# Designing a minibinder against RelE

The target is the addiction module toxin RelE from Methylocella silvestris.

Target sequence: MKAYRTRSFQREAKNDGVSDEDCAEALRRAERGLIDADLGGCLIKQRIPRGNRGAAKGSSAIIFYKREEIAVYLHIFPKSGKANLTRSELEAYRAFAQELEKLTAEKFEELVAKKGWRELQI

Starting binder sequence: MTKEEILREFLRKFLKEKLSDEVGISEKEIEKAVKNKKVLNLFEEIADEIIPEEYEKFLKSKQ

Predicted structure:
């Protein structure tokens, strides 16, 4: 399993106080079959509880996800914001997911090298 | 055109081509996505790595 965070996700996660380990735990749950919402098109929504900070109202992430293969963190909902994508956002992320699904591992490493994506240690 | 305006035009083209008729998405919903800063920022990160030939072709058409 390879996992990545987009530059945009990293900025928003920092703003919301979401750590790398918080993200990794959310993905580990998905790998065990515990998916909070299946949005279709290889997109999932996972809650990200922040340790001792009252897990009932943690952040949520939108993830491009193919079990045992690849995950890409695309978007984060801050704990104080909306809980779901709008129709326009969902369809845009689905269109992006169609293209991400076609990429090789080499292309993901190019995104790390050139576009500020970072690998997430699971 | 500015780089942002070019990228937004390419995003509009991309969404129109990739979203199927079965989804039933309206032009209005596409415009909402094109105006969404988070969507645009993500698209900027991936456009030239994911669909480089289409992006180059689009840039040339705007010269």

Everything said here about structure and binding comes from computed predictions, not measurements.

## F43M and E45K

In the binder's third helix, F43 rests on target F96, while E45 hydrogen-bonds to target S8, W117 and the backbone of R7 and S8. What follows from F43M with E45K?

The mutant is a much poorer predicted binder than the starting design, which remains the running best. The pose shifts. M43 still meets F96, but K45 loses the hydrogen bonds and sits near the target's positive R11. Putting an amine where backbone NH groups favor an acceptor is probably costly, though F43M may contribute.

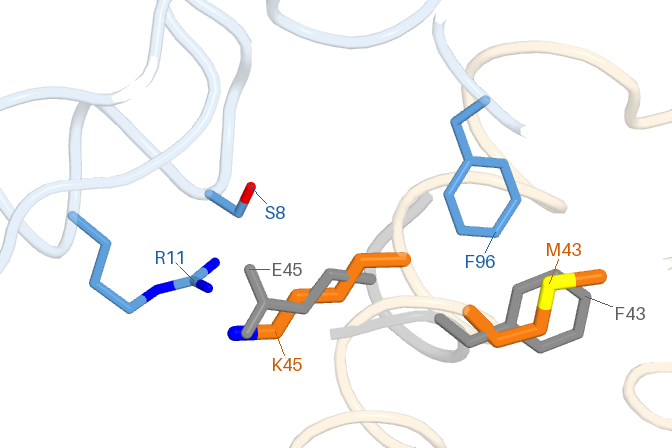
E45K and F43M near target S8, R11 and F96, with the old binder laid onto the new pose; old side chains are gray, new ones orange and target residues blue. In every panel, a dashed line is a polar contact in that particular model; only those that persist from model to model count as bonds in the text.

## L19A and E49R

Binder L19, in the first helix, touches target E91. E49, in the third, pairs with target K107 and lies against L111, near E110. How do L19A and E49R fare?

Predicted binding is about unchanged, and neither swap is kept. A19 has no steady contact, while R49 keeps L111 but gives up the salt bridge and approaches the target's positive K114. Neither lost contact seems essential.

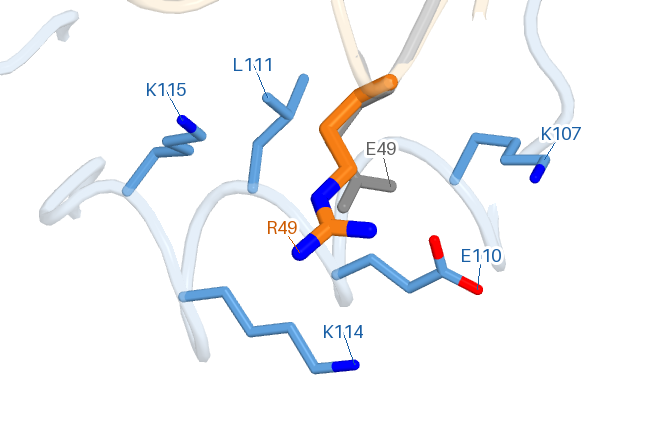
E49R among target K107, E110, L111, K114 and K115.

## F43W and I46W

Binder F43 and I46 both contact target F96, and I46 also reaches W117. What do the larger rings of F43W and I46W do?

This mutant is expected to be a far weaker binder. W46 finds target S8, L74, Y93 and F96, but W43 has no stable partner, and binder L11 and F14 leave F96. Two tryptophans likely overcrowd this patch.

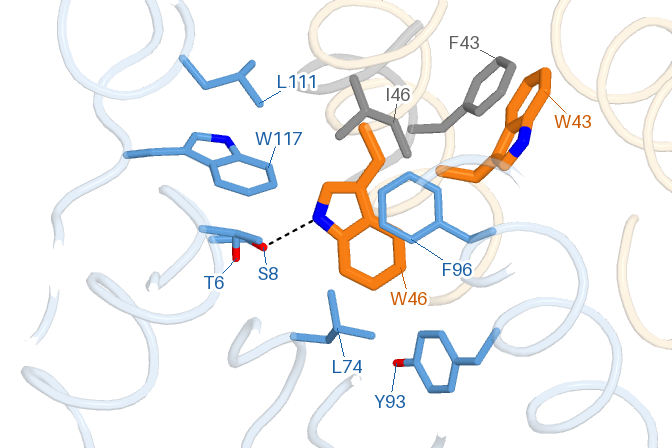
I46W and F43W with target T6, S8, L74, Y93, F96, L111 and W117.

## F43Y and I50R

Binder F43 touches target F96, and I50, late in the same helix, lies on E99 and L103. What is the effect of F43Y with I50R?

The result is a poorer predicted binder. Y43 hydrogen-bonds to the backbone of target A92 and F96, and R50 pairs with E99, though close to positive K102. Binder L11 and F14 again lose F96, suggesting that the new polar bonds cannot repay disturbed nonpolar packing.

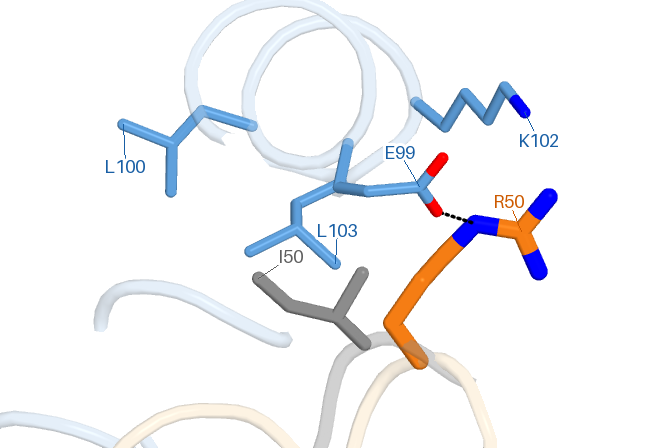
I50R beside target E99, L100, K102 and L103.

## A33I and I51F

A33, in the binder's second helix, touches target S88, while loop residue I51 only grazes E99. How do A33I and I51F compare with the running best?

They give a better predicted binder, which becomes the running best. I33 spans target S88 and A92, whereas F51 makes no steady contact here. The larger branched side chain plausibly fills space over those small residues, although the two swaps are not tested apart.

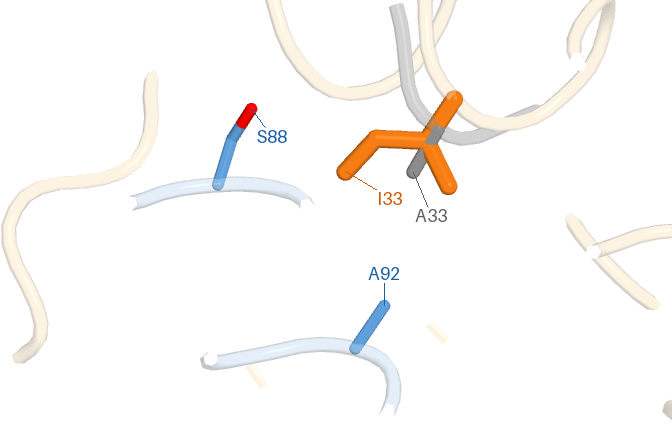
A33I with target S88 and A92.

## V23E and D48Q

Binder loop residue V23 rests on target E91 and makes a backbone hydrogen bond with R87. D48, in the third helix, forms a salt bridge with target K115. What comes of V23E and D48Q?

A weaker binder is expected. E23 only brushes R87, and Q48 scarcely reaches K115. Neutral glutamine cannot form the salt bridge, and an acid may be unwelcome beside E91; either could account for the decline.

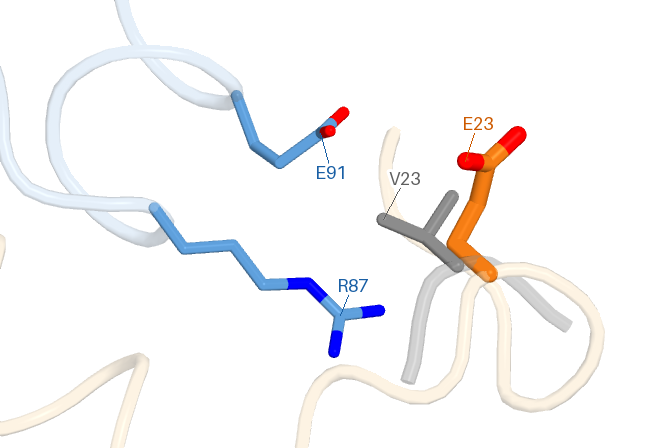
V23E near target R87 and E91.

## E29M and F43I

Binder E29, in the second helix, lies against target S88, and F43 against F96. Where do E29M and F43I leave the design?

It becomes a much poorer predicted binder. M29 spreads over target R87, S88 and E91, and I43 still touches F96, but binder L15, K18 and V23 lose contacts. Isoleucine may lack the shape with which phenylalanine supports the surrounding packing, though E29M could share the blame.

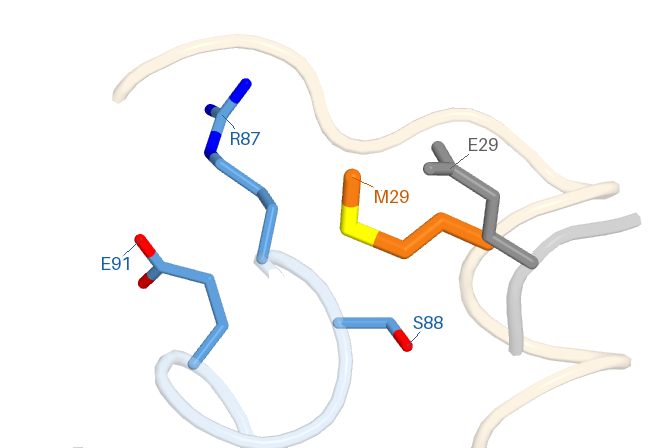
E29M alongside target R87, S88 and E91.

## F14M and E45R

F14, in the binder's first helix, covers target A95, F96 and E99. E45 hydrogen-bonds to target W117 and the backbone of R7 and S8. What happens with F14M and E45R?

The mutant is expected to be a far weaker binder, and its placement is too uncertain to assign contacts. Like lysine, arginine cannot stand in for a hydrogen-bond acceptor, which makes E45R the likelier cause.

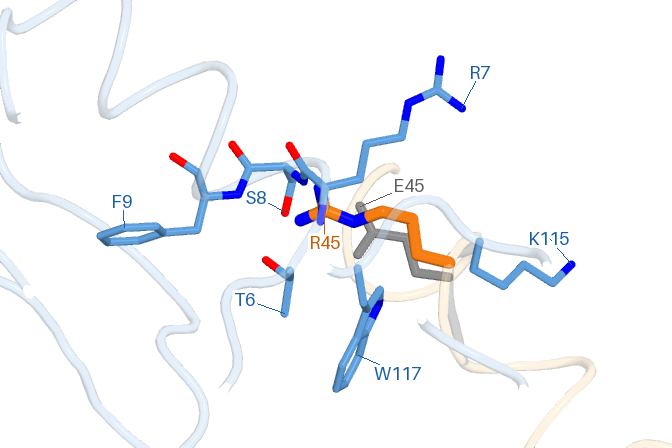
E45R laid onto the earlier design's pose, with target T6, R7, S8, F9, K115 and W117.

## F14H and N41I

Binder F14 lies across target A95, F96 and E99, while N41, in the third helix, skims S8 and R11. What do F14H and N41I bring?

They make a much poorer predicted binder. I41 stays peripheral. H14 hydrogen-bonds to E99 but leaves A95 and F96, and binder L11 and L15 also lose contacts. A polar ring probably suits this nonpolar patch badly.

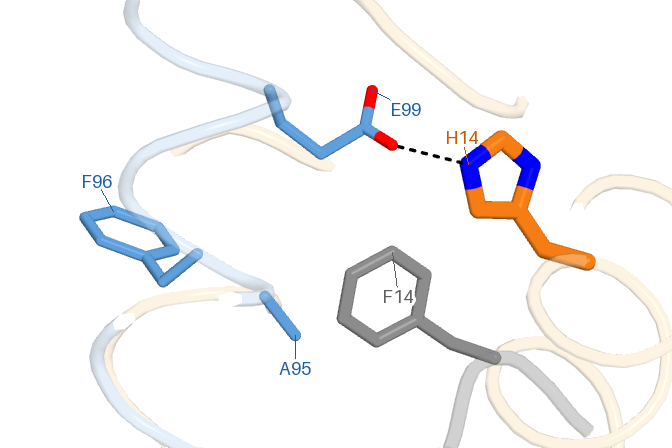
F14H with target A95, F96 and E99.

## K38S and E49I

In the binder's third helix, K38 touches target E12 and H75. E49 contacts target L103 and pairs with K107, close to negative E110. How does K38S with E49I turn out?

This mutant is expected to be a stronger binder and takes over as the running best. S38 hydrogen-bonds to E12, and I49 nestles among target K107, E110, L111 and K115. Isoleucine can pack against leucine and the carbon stems of charged residues without repelling E110, which may outweigh the lost salt bridge. S38 may help too.

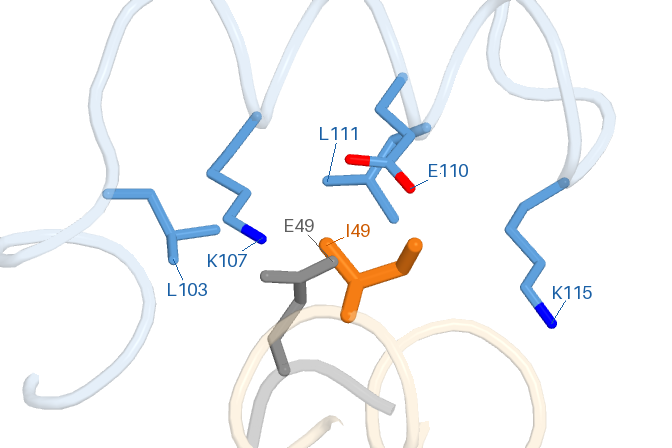
E49I with target L103, K107, E110, L111 and K115.

## L15R and I50F

Binder L15, in the first helix, sits on target A92, and I50 touches E99. What results from L15R and I50F?

The pair yields a far poorer predicted binder. F50 extends to target L100, L103 and L111, but R15 finds no steady partner. Binder L11 and F14 lose F96, and K18 loses its salt bridge to target E99. A charge facing A92, extra bulk at position 50, or both may dislodge the first helix.

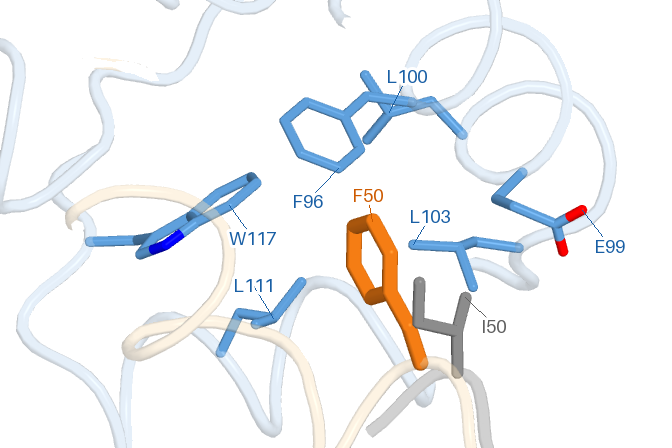
I50F among target F96, E99, L100, L103, L111 and W117.

## S20L, V39I and N41D

Binder loop residue S20 has no regular target contact, V39 in the third helix meets target Y93 and F96, and N41 skims S8 and R11. What do S20L, V39I and N41D do together?

The mutant is a better predicted binder and is carried forward as the running best. L20 still has no partner, I39 adds target E89, and D41 forms a salt bridge with R11, although binder K37 now lies near that same positive charge. Snugger packing and the new charge pair are both plausible contributors.

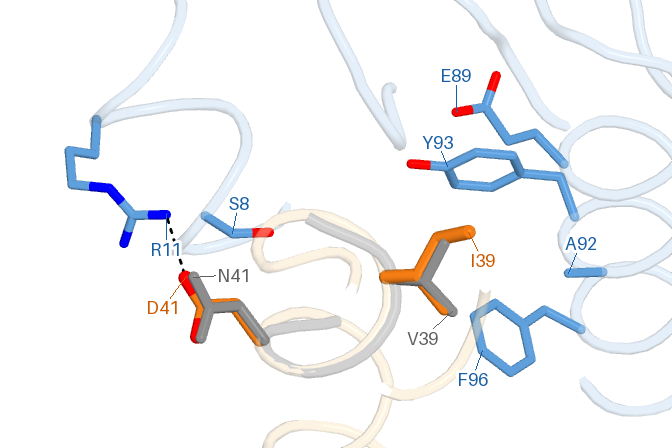
V39I and N41D with target S8, R11, E89, A92, Y93 and F96.

## L11H and I39M

Binder L11, in the first helix, touches target F96, and I39 contacts E89, Y93 and F96. How do L11H and I39M perform?

Expect a weaker binder. H11 still meets F96, while M39 keeps Y93 but trades E89 and F96 for A92. Binder N36 also loses its hydrogen bond to target E89. Polar histidine and flexible methionine may each fit less well than the branched residues they replace.

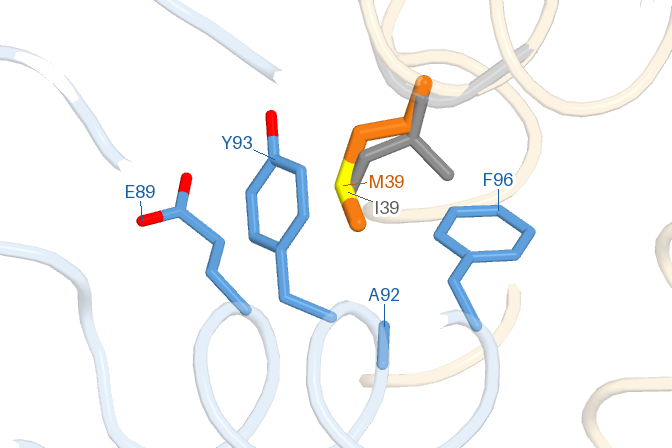
I39M near target E89, A92, Y93 and F96.

## F43V and I50H

Binder F43 leans on target F96, and I50 on E99 and L103. What changes with F43V and I50H?

The design turns into a much poorer predicted binder. V43 retains F96 and H50 hydrogen-bonds to E99, but binder I39, L42 and E45 lose contacts with target E89, T6 and S8, respectively. Valine may leave a hollow that unsettles the third helix, though the histidine's share is unknown.

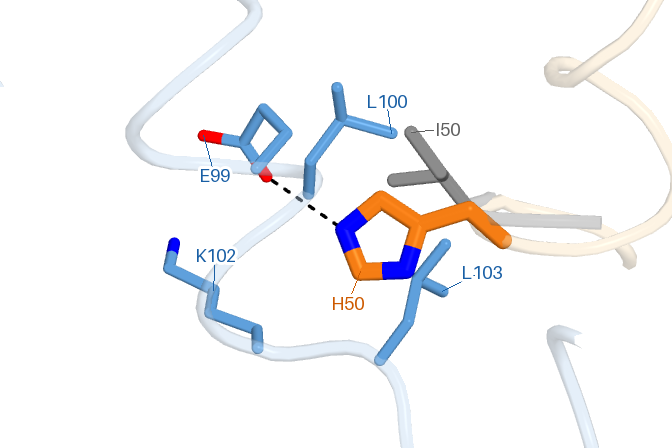
I50H with target E99, L100, K102 and L103.

## G24D and E45Y

Binder loop residue G24 lightly touches target R87, while E45 hydrogen-bonds around R7, S8 and W117. What is the outcome of G24D and E45Y?

This is a poorer predicted binder. D24 gains a backbone hydrogen bond with R87 as binder V23 loses its own. Y45 lies against target T6, R7, K115 and W117 and still bonds to S8, but not to W117 or the R7 backbone. A hydroxyl seems only a partial substitute for the carboxylate, and the loop may also miss glycine's flexibility.

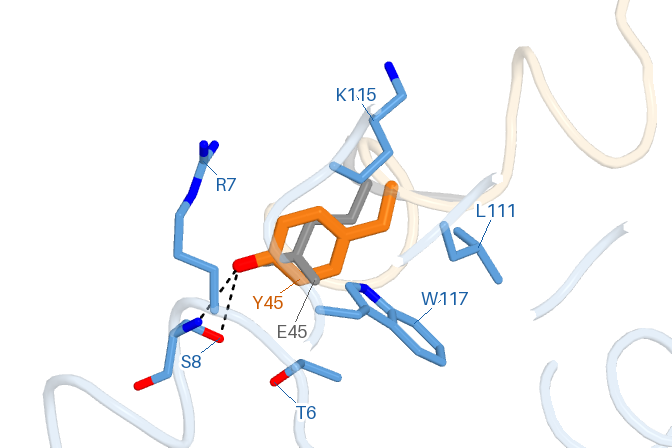
E45Y amid target T6, R7, S8, L111, K115 and W117.

## S38G and F43Y

Binder S38 hydrogen-bonds to target E12, and F43 contacts F96. How does the design respond to S38G and F43Y?

It is expected to be a much weaker binder. G38 loses the bond, and glycine tends to destabilize helices. Y43 again bonds to the backbone of target A92 and F96 while binder L11 and F14 lose F96. This repetition suggests that the added hydroxyl displaces the first helix.

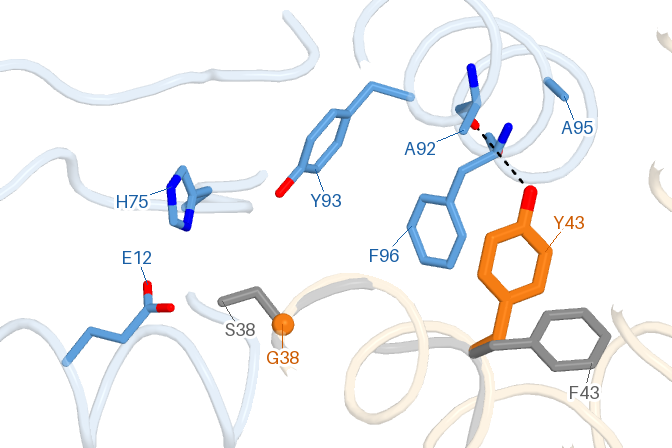
F43Y and S38G with target E12, H75, A92, Y93, A95 and F96.

## I25N and E45M

Binder loop residue I25 lies across target R87, S88 and E91, and E45 bonds to R7, S8 and W117. What follows from I25N with E45M?

A far poorer predicted binder emerges, with no reliable placement on the target. Methionine cannot reproduce glutamate's hydrogen bonds, and asparagine offers less nonpolar surface than isoleucine, so two separate footholds may fail together.

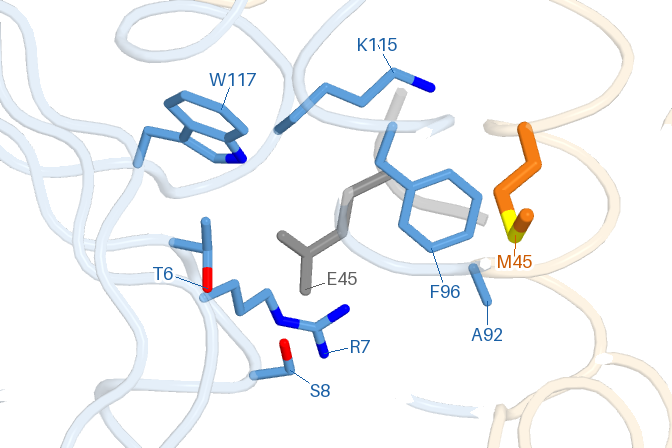
E45M laid onto the earlier design's pose, with target T6, R7, S8, A92, F96, K115 and W117.

## F14M and I50S

Binder F14 covers target A95, F96 and E99, while I50 touches E99 and L103. What do F14M and I50S do?

The mutant is an about equally good predicted binder, and the running best stands. M14 keeps only F96, and S50 hardly reaches its neighbors. Nonpolar contact with F96 may suffice at position 14, and position 50 appears to contribute little. This also points to E45R as the main problem in the earlier mutant carrying F14M.

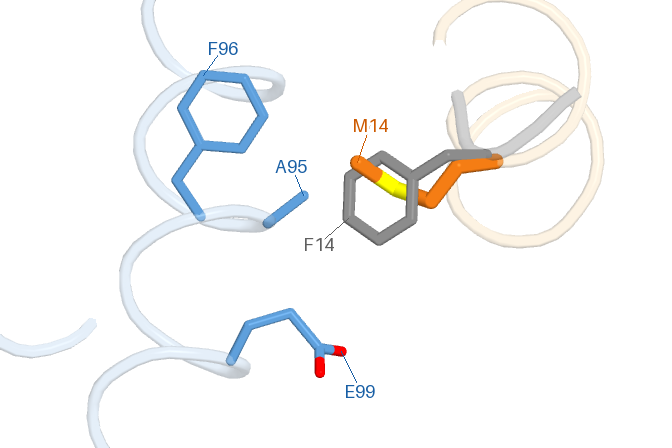
F14M beside target A95, F96 and E99.

## What this target wants

The best design overall carries S20L, A33I, K38S, V39I, N41D, E49I and I51F. It is a far better predicted binder than the start, with a confidently modelled interface.

Final binder sequence: MTKEEILREFLRKFLKEKLLDEVGISEKEIEKIVKNKSILDLFEEIADIIFPEEYEKFLKSKQ

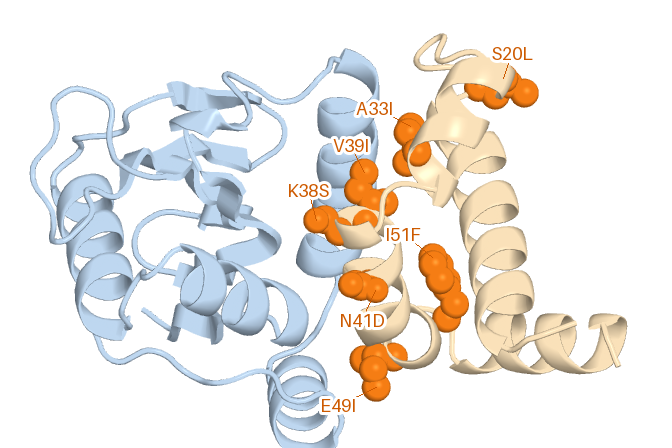
The final complex, with the target pale blue, the binder pale orange and side chains that differ from the start as orange spheres.

The predictions favor a nonpolar cluster around target F96, built from binder L11, F14, I39, L42, F43 and I46, with L15 on neighboring A92. Methionine appears tolerable at position 14, but every mutant replacing F43 is a poorer predicted binder. The same holds for E45, whose carboxylate suits target S8, W117 and the R7 and S8 backbone.

Around this core, the models favor isoleucine at binder position 33 over target S88 and A92, and at 49 against L111. They also favor serine at 38 facing target E12, aspartates at 41 and 48 facing R11 and K115, and the original V23, G24 and I25 loop near R87 and E91. Since the swaps come in groups, these individual preferences are inferred.

The predictions argue against positive or nonpolar residues at binder position 45, polar groups or oversized rings around target F96, and new edge contacts that come at the expense of that central packing.